# Side-chain substitutions in a thioredoxin minibinder

The target is thioredoxin from Diphyllobothriidae.

Target sequence: MVVLKIASSEEFKEKIATGPSIVDFYATWCGPCKMLAPKLEKLAEDTKNVVFLKVDVDECEDLAQTYEVTAMPTIIGFKDGTYVNRVVGANEDQIKELLKKLTE

Starting binder sequence: GRILRKSREAVEKAREMRKAGESEKMILFTAKNTLLVLLRKFSEKELIELYNRVKKENDIEGILKAHEEFERLVKEKGLDQ

The predicted pose of the binder on its target:
């Protein structure tokens, strides 16, 4: 599995609609985001049954506003299209906790 | 109350980030997106107009001034919850 880049709000809604998903809100100029990205790719390889997505906040400004993303990275978990929880900052341990909650 | 506090905290955060030498893009994103999130909750004409101006603003000082205008409008109109 790989982390899939979302290009539009319509694609976003489709990808989170069924089952558990985790979304990395990032920017290309964000240092902590760059450091987190390879760790998320590894988690995606090692995690079954969770869809891993990423959203560039400069490309999808409306999504960043809708989910009130005001710091980066922000990682948000969904289940069947419904918000579950978020992690603000590049905290791998908290992200693993969020993944555990999504798969319960 | 909470609305004015969130705006003031965002301005203080932006100034702290600037003193710490954080990237201008991170400072701009934080201050601008916080203000947009606050503004989109209102339907008053002057706040809608400010929202539209803030969306197009790419200067940090412009965003900080917009926070001040937001706080003034919220106070004057009694909108702070």
């Amino acid at each position: 599995m790989v982390v899939l880049k979302i290009a539009s709000s319509e694609e976003f809604k489709e990808k989170i609609a069924t089952g558990p998903s985790i979304v990395d809100f990032y920017a290309t100029w964000c240092g902590p985001c760059k450091m987190l990205a390879p760790k998320l790719e590894k988690l995606a390889e090692d995690t079954k049954n969770v869809v891993f997505l990423k959203v560039d906040v400069d490309e999808c400004e409306d999504l960043a506003q809708t989910y009130e993303v005001t710091a980066m990275p922000t990682i948000i978990g969904f289940k069947d299209g419904t918000y579950v929880n978020r992690v603000v900052g590049a905290n791998e341990d908290q992200i693993k906790e969020l993944l555990k909650k999504l798969t319960e | 109350g909470r609305i004015l506090r969130k705006s003031r905290e965002a301005v203080e955060k932006a100034r702290e980030m600037r003193k710490a030498g954080e990237s201008e893009k991170m400072i701009l994103f934080t201050a601008k997106n916080t203000l947009l999130v606050l503004l989109r909750k209102f339907s008053e004409k002057e706040l809608i107009e400010l929202y539209n101006r803030v969306k197009k603003e790419n200067d940090i000082e412009g965003i900080l001034k917009a926070h001040e205008e937001f706080e003034r409008l919220v106070k004057e109109k009694g909108l702070d919850q």

All structures and binding outcomes here are computed predictions, and none comes from an experiment.

## The binder's second helix and target W29

What happens when the binder takes K25→R and F29→I together? Both positions lie on its second helix and rest against target W29, and F29 also touches target V57, V69, T70 and M72.

Predicted binding is greatly reduced, so the starting design stays. The mutant cannot be placed reliably on the target, which leaves its contacts unknown. Arginine keeps lysine's charge, whereas isoleucine replaces a broad ring with a smaller, branched side chain. Lost packing at position 29 is therefore a plausible cause, though either substitution could be responsible.

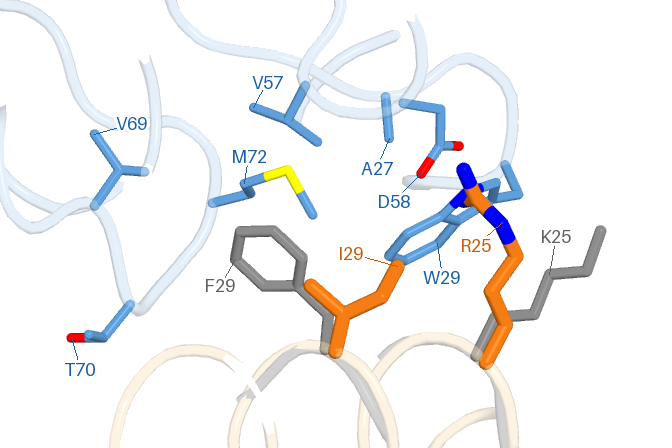
Binder K25→R and F29→I are overlaid on the earlier design's pose near target W29, V57, V69, T70 and M72, with old side chains gray, new ones orange and target residues blue. The close-ups each come from a single predicted structure, whose polar contacts are dashed; the text follows the consensus of the predictions, so the two can differ.

How does the binder fare with K25→V and R40→A? K25 leans on target W29, while R40, further along the same helix, lies against target Q65 and hydrogen-bonds to its backbone.

This mutant scores far below the starting design and has no dependable bound structure. Both substitutions shorten a long side chain and remove a positive charge, so the helix may lose its reach to the target in both places.

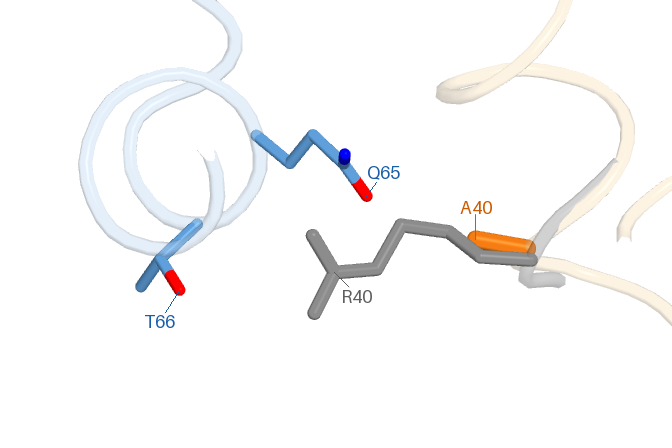
Binder R40→A is shown on the earlier design's pose beside target Q65 and T66.

What do K25→P and T30→I do to this helix? Binder K25 contacts the ring of target W29, and binder T30 forms a hydrogen bond with the backbone of target T70.

The pair is expected to reduce affinity sharply and is dropped. No convincing complex emerges. Proline lacks the backbone NH that a helix uses for hydrogen bonding, and isoleucine lacks threonine's hydroxyl, so a distorted helix or a lost polar contact could be at work.

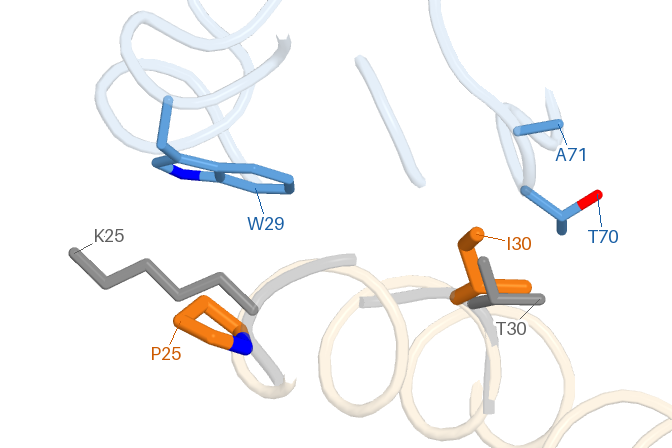
Binder K25→P and T30→I are superimposed on the earlier pose with target W29, T70 and A71.

## Around target Q65 and the loop that follows

What is the effect of L36→Y alone? This leucine on the binder's second helix only grazes target Q65.

The mutant is predicted to bind far more weakly than the starting design, and its position on the target is uncertain. A light contact does not guarantee spare room. The larger, more rigid tyrosine may crowd the interface or disturb the binder's own packing.

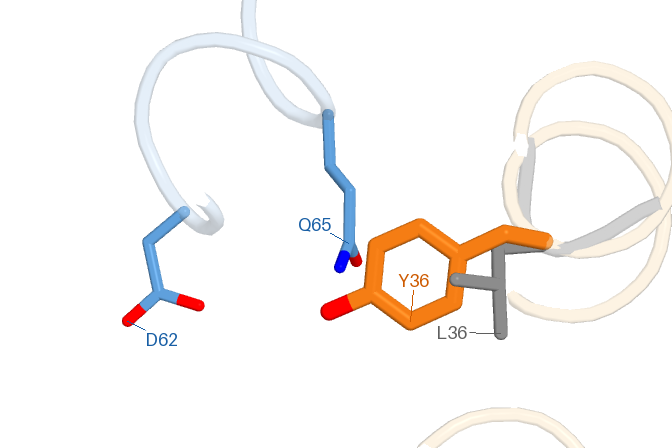
Binder L36→Y appears on the earlier pose next to target D62 and Q65.

How does the design respond to K55→Q? K55 sits on the binder's third helix and makes only glancing contact with target Q65.

In silico, this mutant underperforms the starting design by a wide margin, with no reliable placement. The faint original contact does not explain so large an effect. One possibility is that lysine's positive charge helps near acidic target residues such as D62.

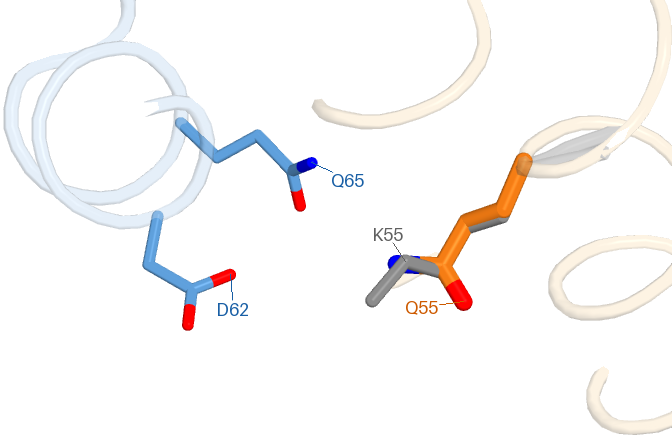
Binder K55→Q is laid onto the earlier pose alongside target D62 and Q65.

What follows from combining T30→H with V37→I? On the binder's second helix, T30 hydrogen-bonds to the backbone of target T70, and V37 sits against target E68.

Predicted binding is greatly improved, and this becomes the best design so far, with both substitutions carried forward. Binder H30 rests on target T70, and I37 touches target Q65 as well as E68. The hydrogen bond at position 30 is absent from this model, as is the one from binder R40 to the backbone of target Q65. Isoleucine's extra carbon and histidine's ring may fill the interface well enough to outweigh those losses, but the gain cannot be assigned to either alone.

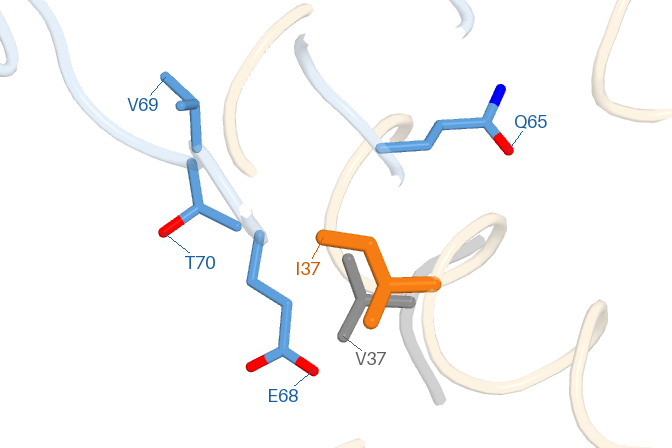
Binder V37→I is shown with target Q65, E68, V69 and T70.

On this background, what comes of F29→V and N33→H? Binder F29 covers target W29, V57, V69, T70 and M72. One helical turn away, N33 hydrogen-bonds to the backbone of target V69.

The mutant scores far below the best design so far and yields no trustworthy complex. Valine is probably too small to cover the mostly nonpolar patch under F29. Histidine can form hydrogen bonds, but it may not match asparagine's geometry against the target backbone.

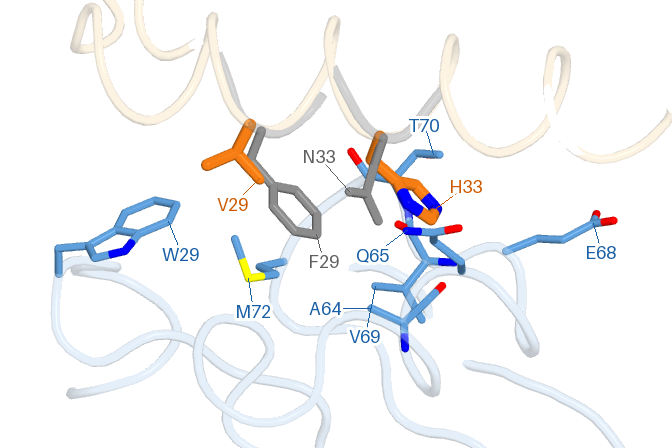
Binder F29→V and N33→H are overlaid on the earlier pose among target residues including W29, V69, T70 and M72.

## The contact face and its surroundings

What do E24→D and N58→K change? E24 is on the binder's second helix and N58 is in one of its loops, and neither keeps a consistent contact with the target.

Together they are expected to enhance affinity, and both join the best design so far. D24 and K58 make no lasting target contact either, so direct interactions do not explain the gain. A more positive net charge or a change in the binder's own stability might contribute.

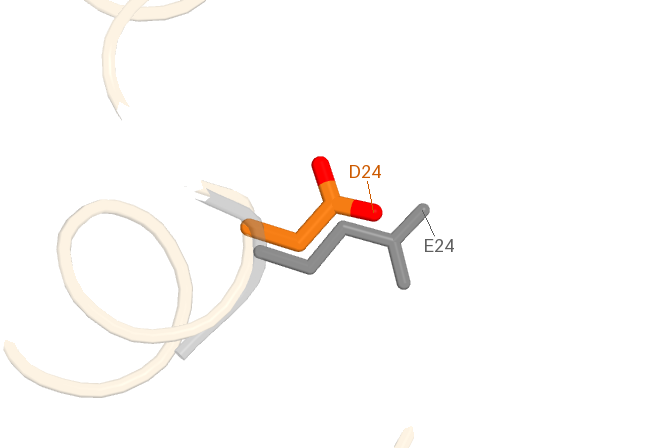
Binder E24→D is shown with no target residue near enough to draw.

How do I37→F and R40→A affect binding? Binder I37 lies against target Q65 and E68, and in the current design R40 both touches and hydrogen-bonds to target Q65.

Much weaker binding is predicted, and neither substitution is kept. F37 touches target E68 but no longer Q65, A40 has no persistent partner, and binder L36 loses the packing it has by now gained against Q65. The helix appears to loosen around that target residue, perhaps because alanine is too short, the phenyl ring fits poorly, or both.

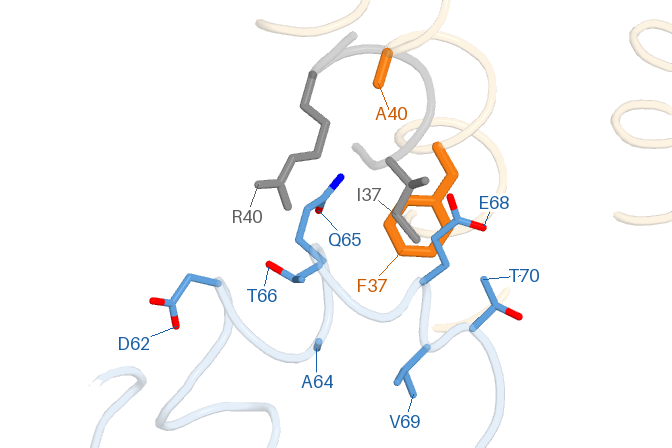
Binder I37→F and R40→A appear with nearby target residues including D62, Q65 and E68.

What about M26→L paired with F29→W? Binder M26 contacts target W29, C30 and M72. Binder F29 shares the tryptophan and methionine and extends to target V57, V69 and T70.

This mutant falls far short of the best design so far in silico, and its binding mode is unresolved. Both new residues are hydrophobic, which suggests that shape matters too. Leucine is less adaptable than methionine, and tryptophan may be too bulky for phenylalanine's place.

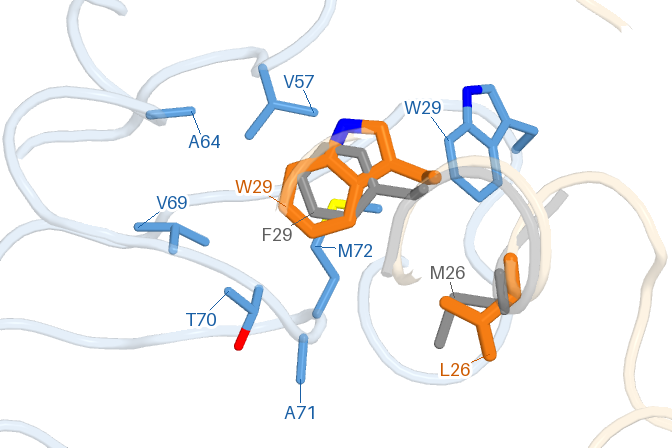
Binder M26→L and F29→W are shown with target residues including W29, V57, V69, T70 and M72.

Does E71→Q alter the prediction? This glutamate on the binder's fourth helix has no regular contact with the target.

Predicted binding is reduced, so E71 stays. The glutamine also lacks a steady target partner, and the contacts offer no explanation. Because the substitution removes a negative charge, it cautions against assuming that a more positive binder is always favored.

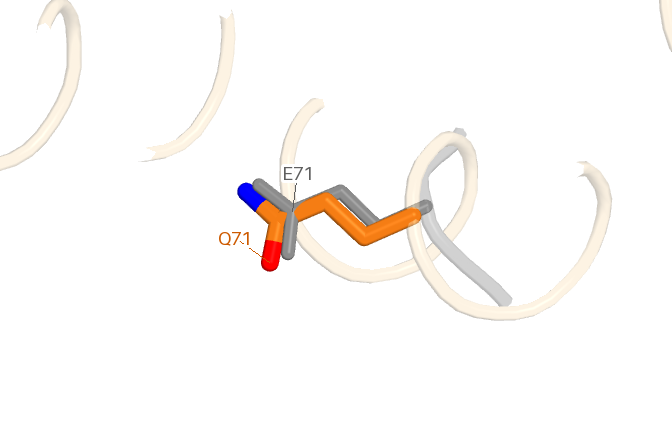
Binder E71→Q is drawn without target residues, as none lies close enough.

What does Q81→N do at the binder's C-terminus? Q81 lies in a loop and makes no sustained contact with the target.

Predicted binding is essentially unchanged, and the best design so far keeps Q81. Asparagine does not engage the target either, and a slightly shorter amide at the chain's end probably disturbs little.

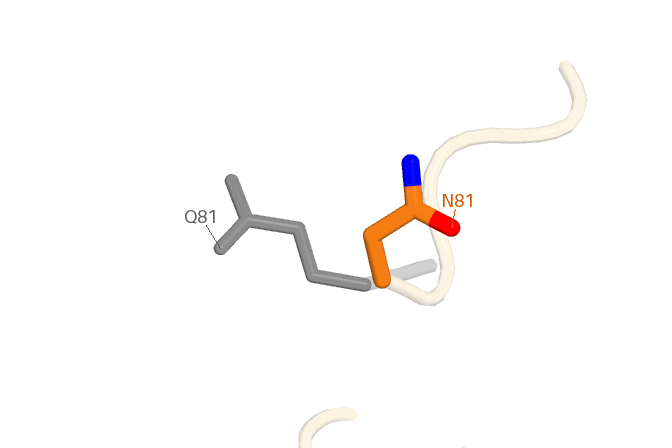
Binder Q81→N appears with no target residue in drawing range.

How does the binder take to L39→S? L39 belongs to its second helix, next to R40, but has no stable target contact of its own.

The mutant scores above the best design so far and replaces it. S39 also makes no steady contact with the target, but its neighbor R40 gains a salt bridge with target D62. The smaller side chain may let the helix settle so that arginine reaches the carboxylate, an indirect way to improve an interface.

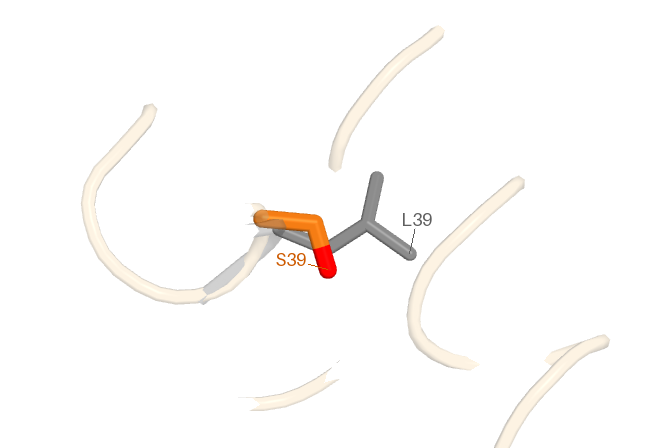
Binder L39→S is shown with no target residue close enough to include.

## Target D62, Q65 and E68

With S39 in place, what results from I37→Y and Y51→F? Binder I37 contacts target Q65 and E68. Y51, on the binder's third helix, lies against Q65 and hydrogen-bonds to it.

A large loss of affinity is expected, and the pair is set aside. The mutant has no well-defined position on the target. Phenylalanine lacks the hydroxyl for Y51's hydrogen bond, and an aromatic ring may again fit poorly at position 37, although neither ring has been tested there alone.

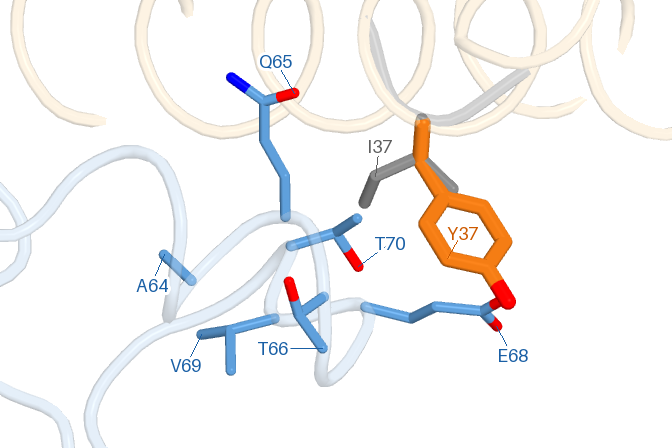
Binder I37→Y is placed on the earlier pose near target residues including Q65, E68 and V69.

What happens with R40→N by itself? Binder R40 now forms a salt bridge with target D62, along with packing and a hydrogen bond to target Q65.

This mutant is predicted to bind more weakly than the best design so far. N40 only brushes Q65, the salt bridge is gone, and binder L36 and I37 both lose their packing against Q65. Arginine's length and charge seem to support the neighboring contacts as well as its own.

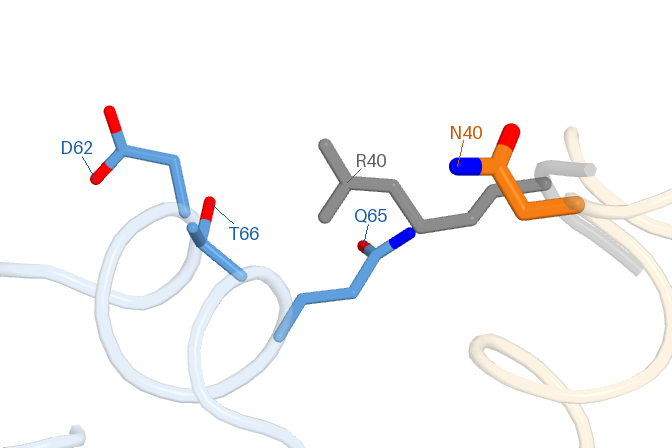
Binder R40→N is shown beside target D62, Q65 and T66.

What if the adjacent basic residues trade places, through R40→K and K41→R? Binder R40 engages target D62 and Q65, while K41 forms a salt bridge with target E68.

The swap underperforms in silico and is not kept. K40 barely reaches Q65, R41 has no consistent target contact, and binder I37 no longer packs against Q65. Both salt bridges vanish although net charge is the same, which suggests that the reach and shape of each charged group matter.

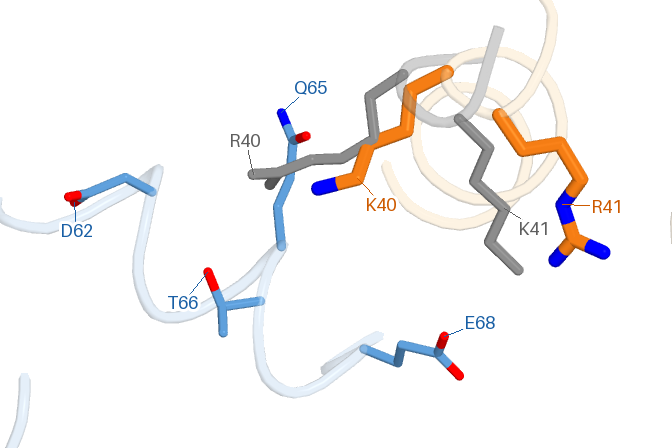
Binder R40→K and K41→R appear with target D62, Q65, T66 and E68.

## Across the site from target W29 to E68

How do K25→M and L36→V fare together? Binder K25 rests on target W29, and L36 on target Q65.

The mutant scores far below the best design so far, with no credible bound arrangement. Methionine keeps a long chain but loses the charge, while valine is shorter than leucine and less suited to a helix. Either change could weaken the fit.

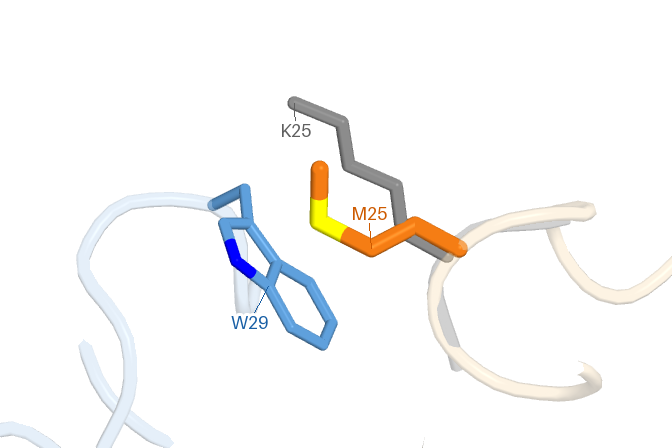
Binder K25→M is overlaid on the earlier pose next to target W29.

What is the effect of F29→I with K41→A? Binder F29 spans target W29, V57, V69, T70 and M72, and K41 pairs with the charge of target E68.

Predicted binding is sharply reduced, and neither substitution is carried forward. The complex is too uncertain to assign new contacts. Losing both an aromatic ring and a salt bridge plausibly accounts for the drop, though their shares are unknown.

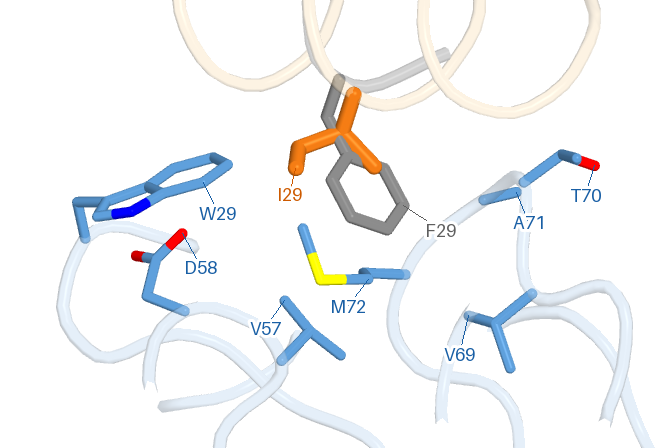
Binder F29→I is shown among target residues including W29, V57, V69, T70 and M72.

## The whole interface

The best design overall carries T30→H, V37→I, E24→D, N58→K and L39→S. It is predicted to bind far more tightly than the starting design, and its interface is modelled with confidence.

Final binder sequence: GRILRKSREAVEKAREMRKAGESDKMILFHAKNTLLILSRKFSEKELIELYNRVKKEKDIEGILKAHEEFERLVKEKGLDQ

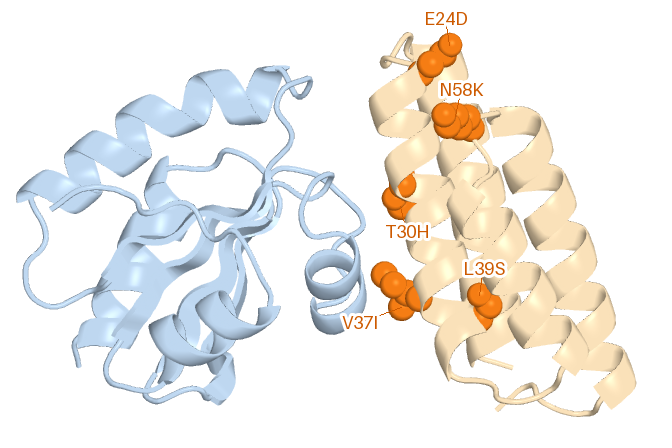
The final complex has the target in pale blue and the binder in pale orange, with side chains that differ from the start as orange spheres.

The predictions favor a helix that covers the nonpolar patch around target W29 and M72 with phenylalanine at binder position 29, flanked by the long, flexible K25 and M26. Every mutant that alters one of these scores far lower, though each carries two substitutions. Along the target loop, the favored side chains are polar: in the final model, binder H30 and N33 hydrogen-bond to the backbone of target T70 and V69, respectively.

Around target Q65, the predictions favor the medium-sized aliphatic L36 and I37, together with the hydrogen-bonding Y51. The acidic target residues appear best served by arginine at binder position 40 for D62 and lysine at 41 for E68. Off the contact face, they favor S39, the D24 and K58 pair, and keeping E71.

The predictions argue against tyrosine at binder position 36, shortening R40, swapping R40 and K41, and replacing K55 with glutamine. On the weaker evidence of paired substitutions, they also discourage proline in the contact helix, a smaller or larger residue at 29, and an aromatic ring at 37.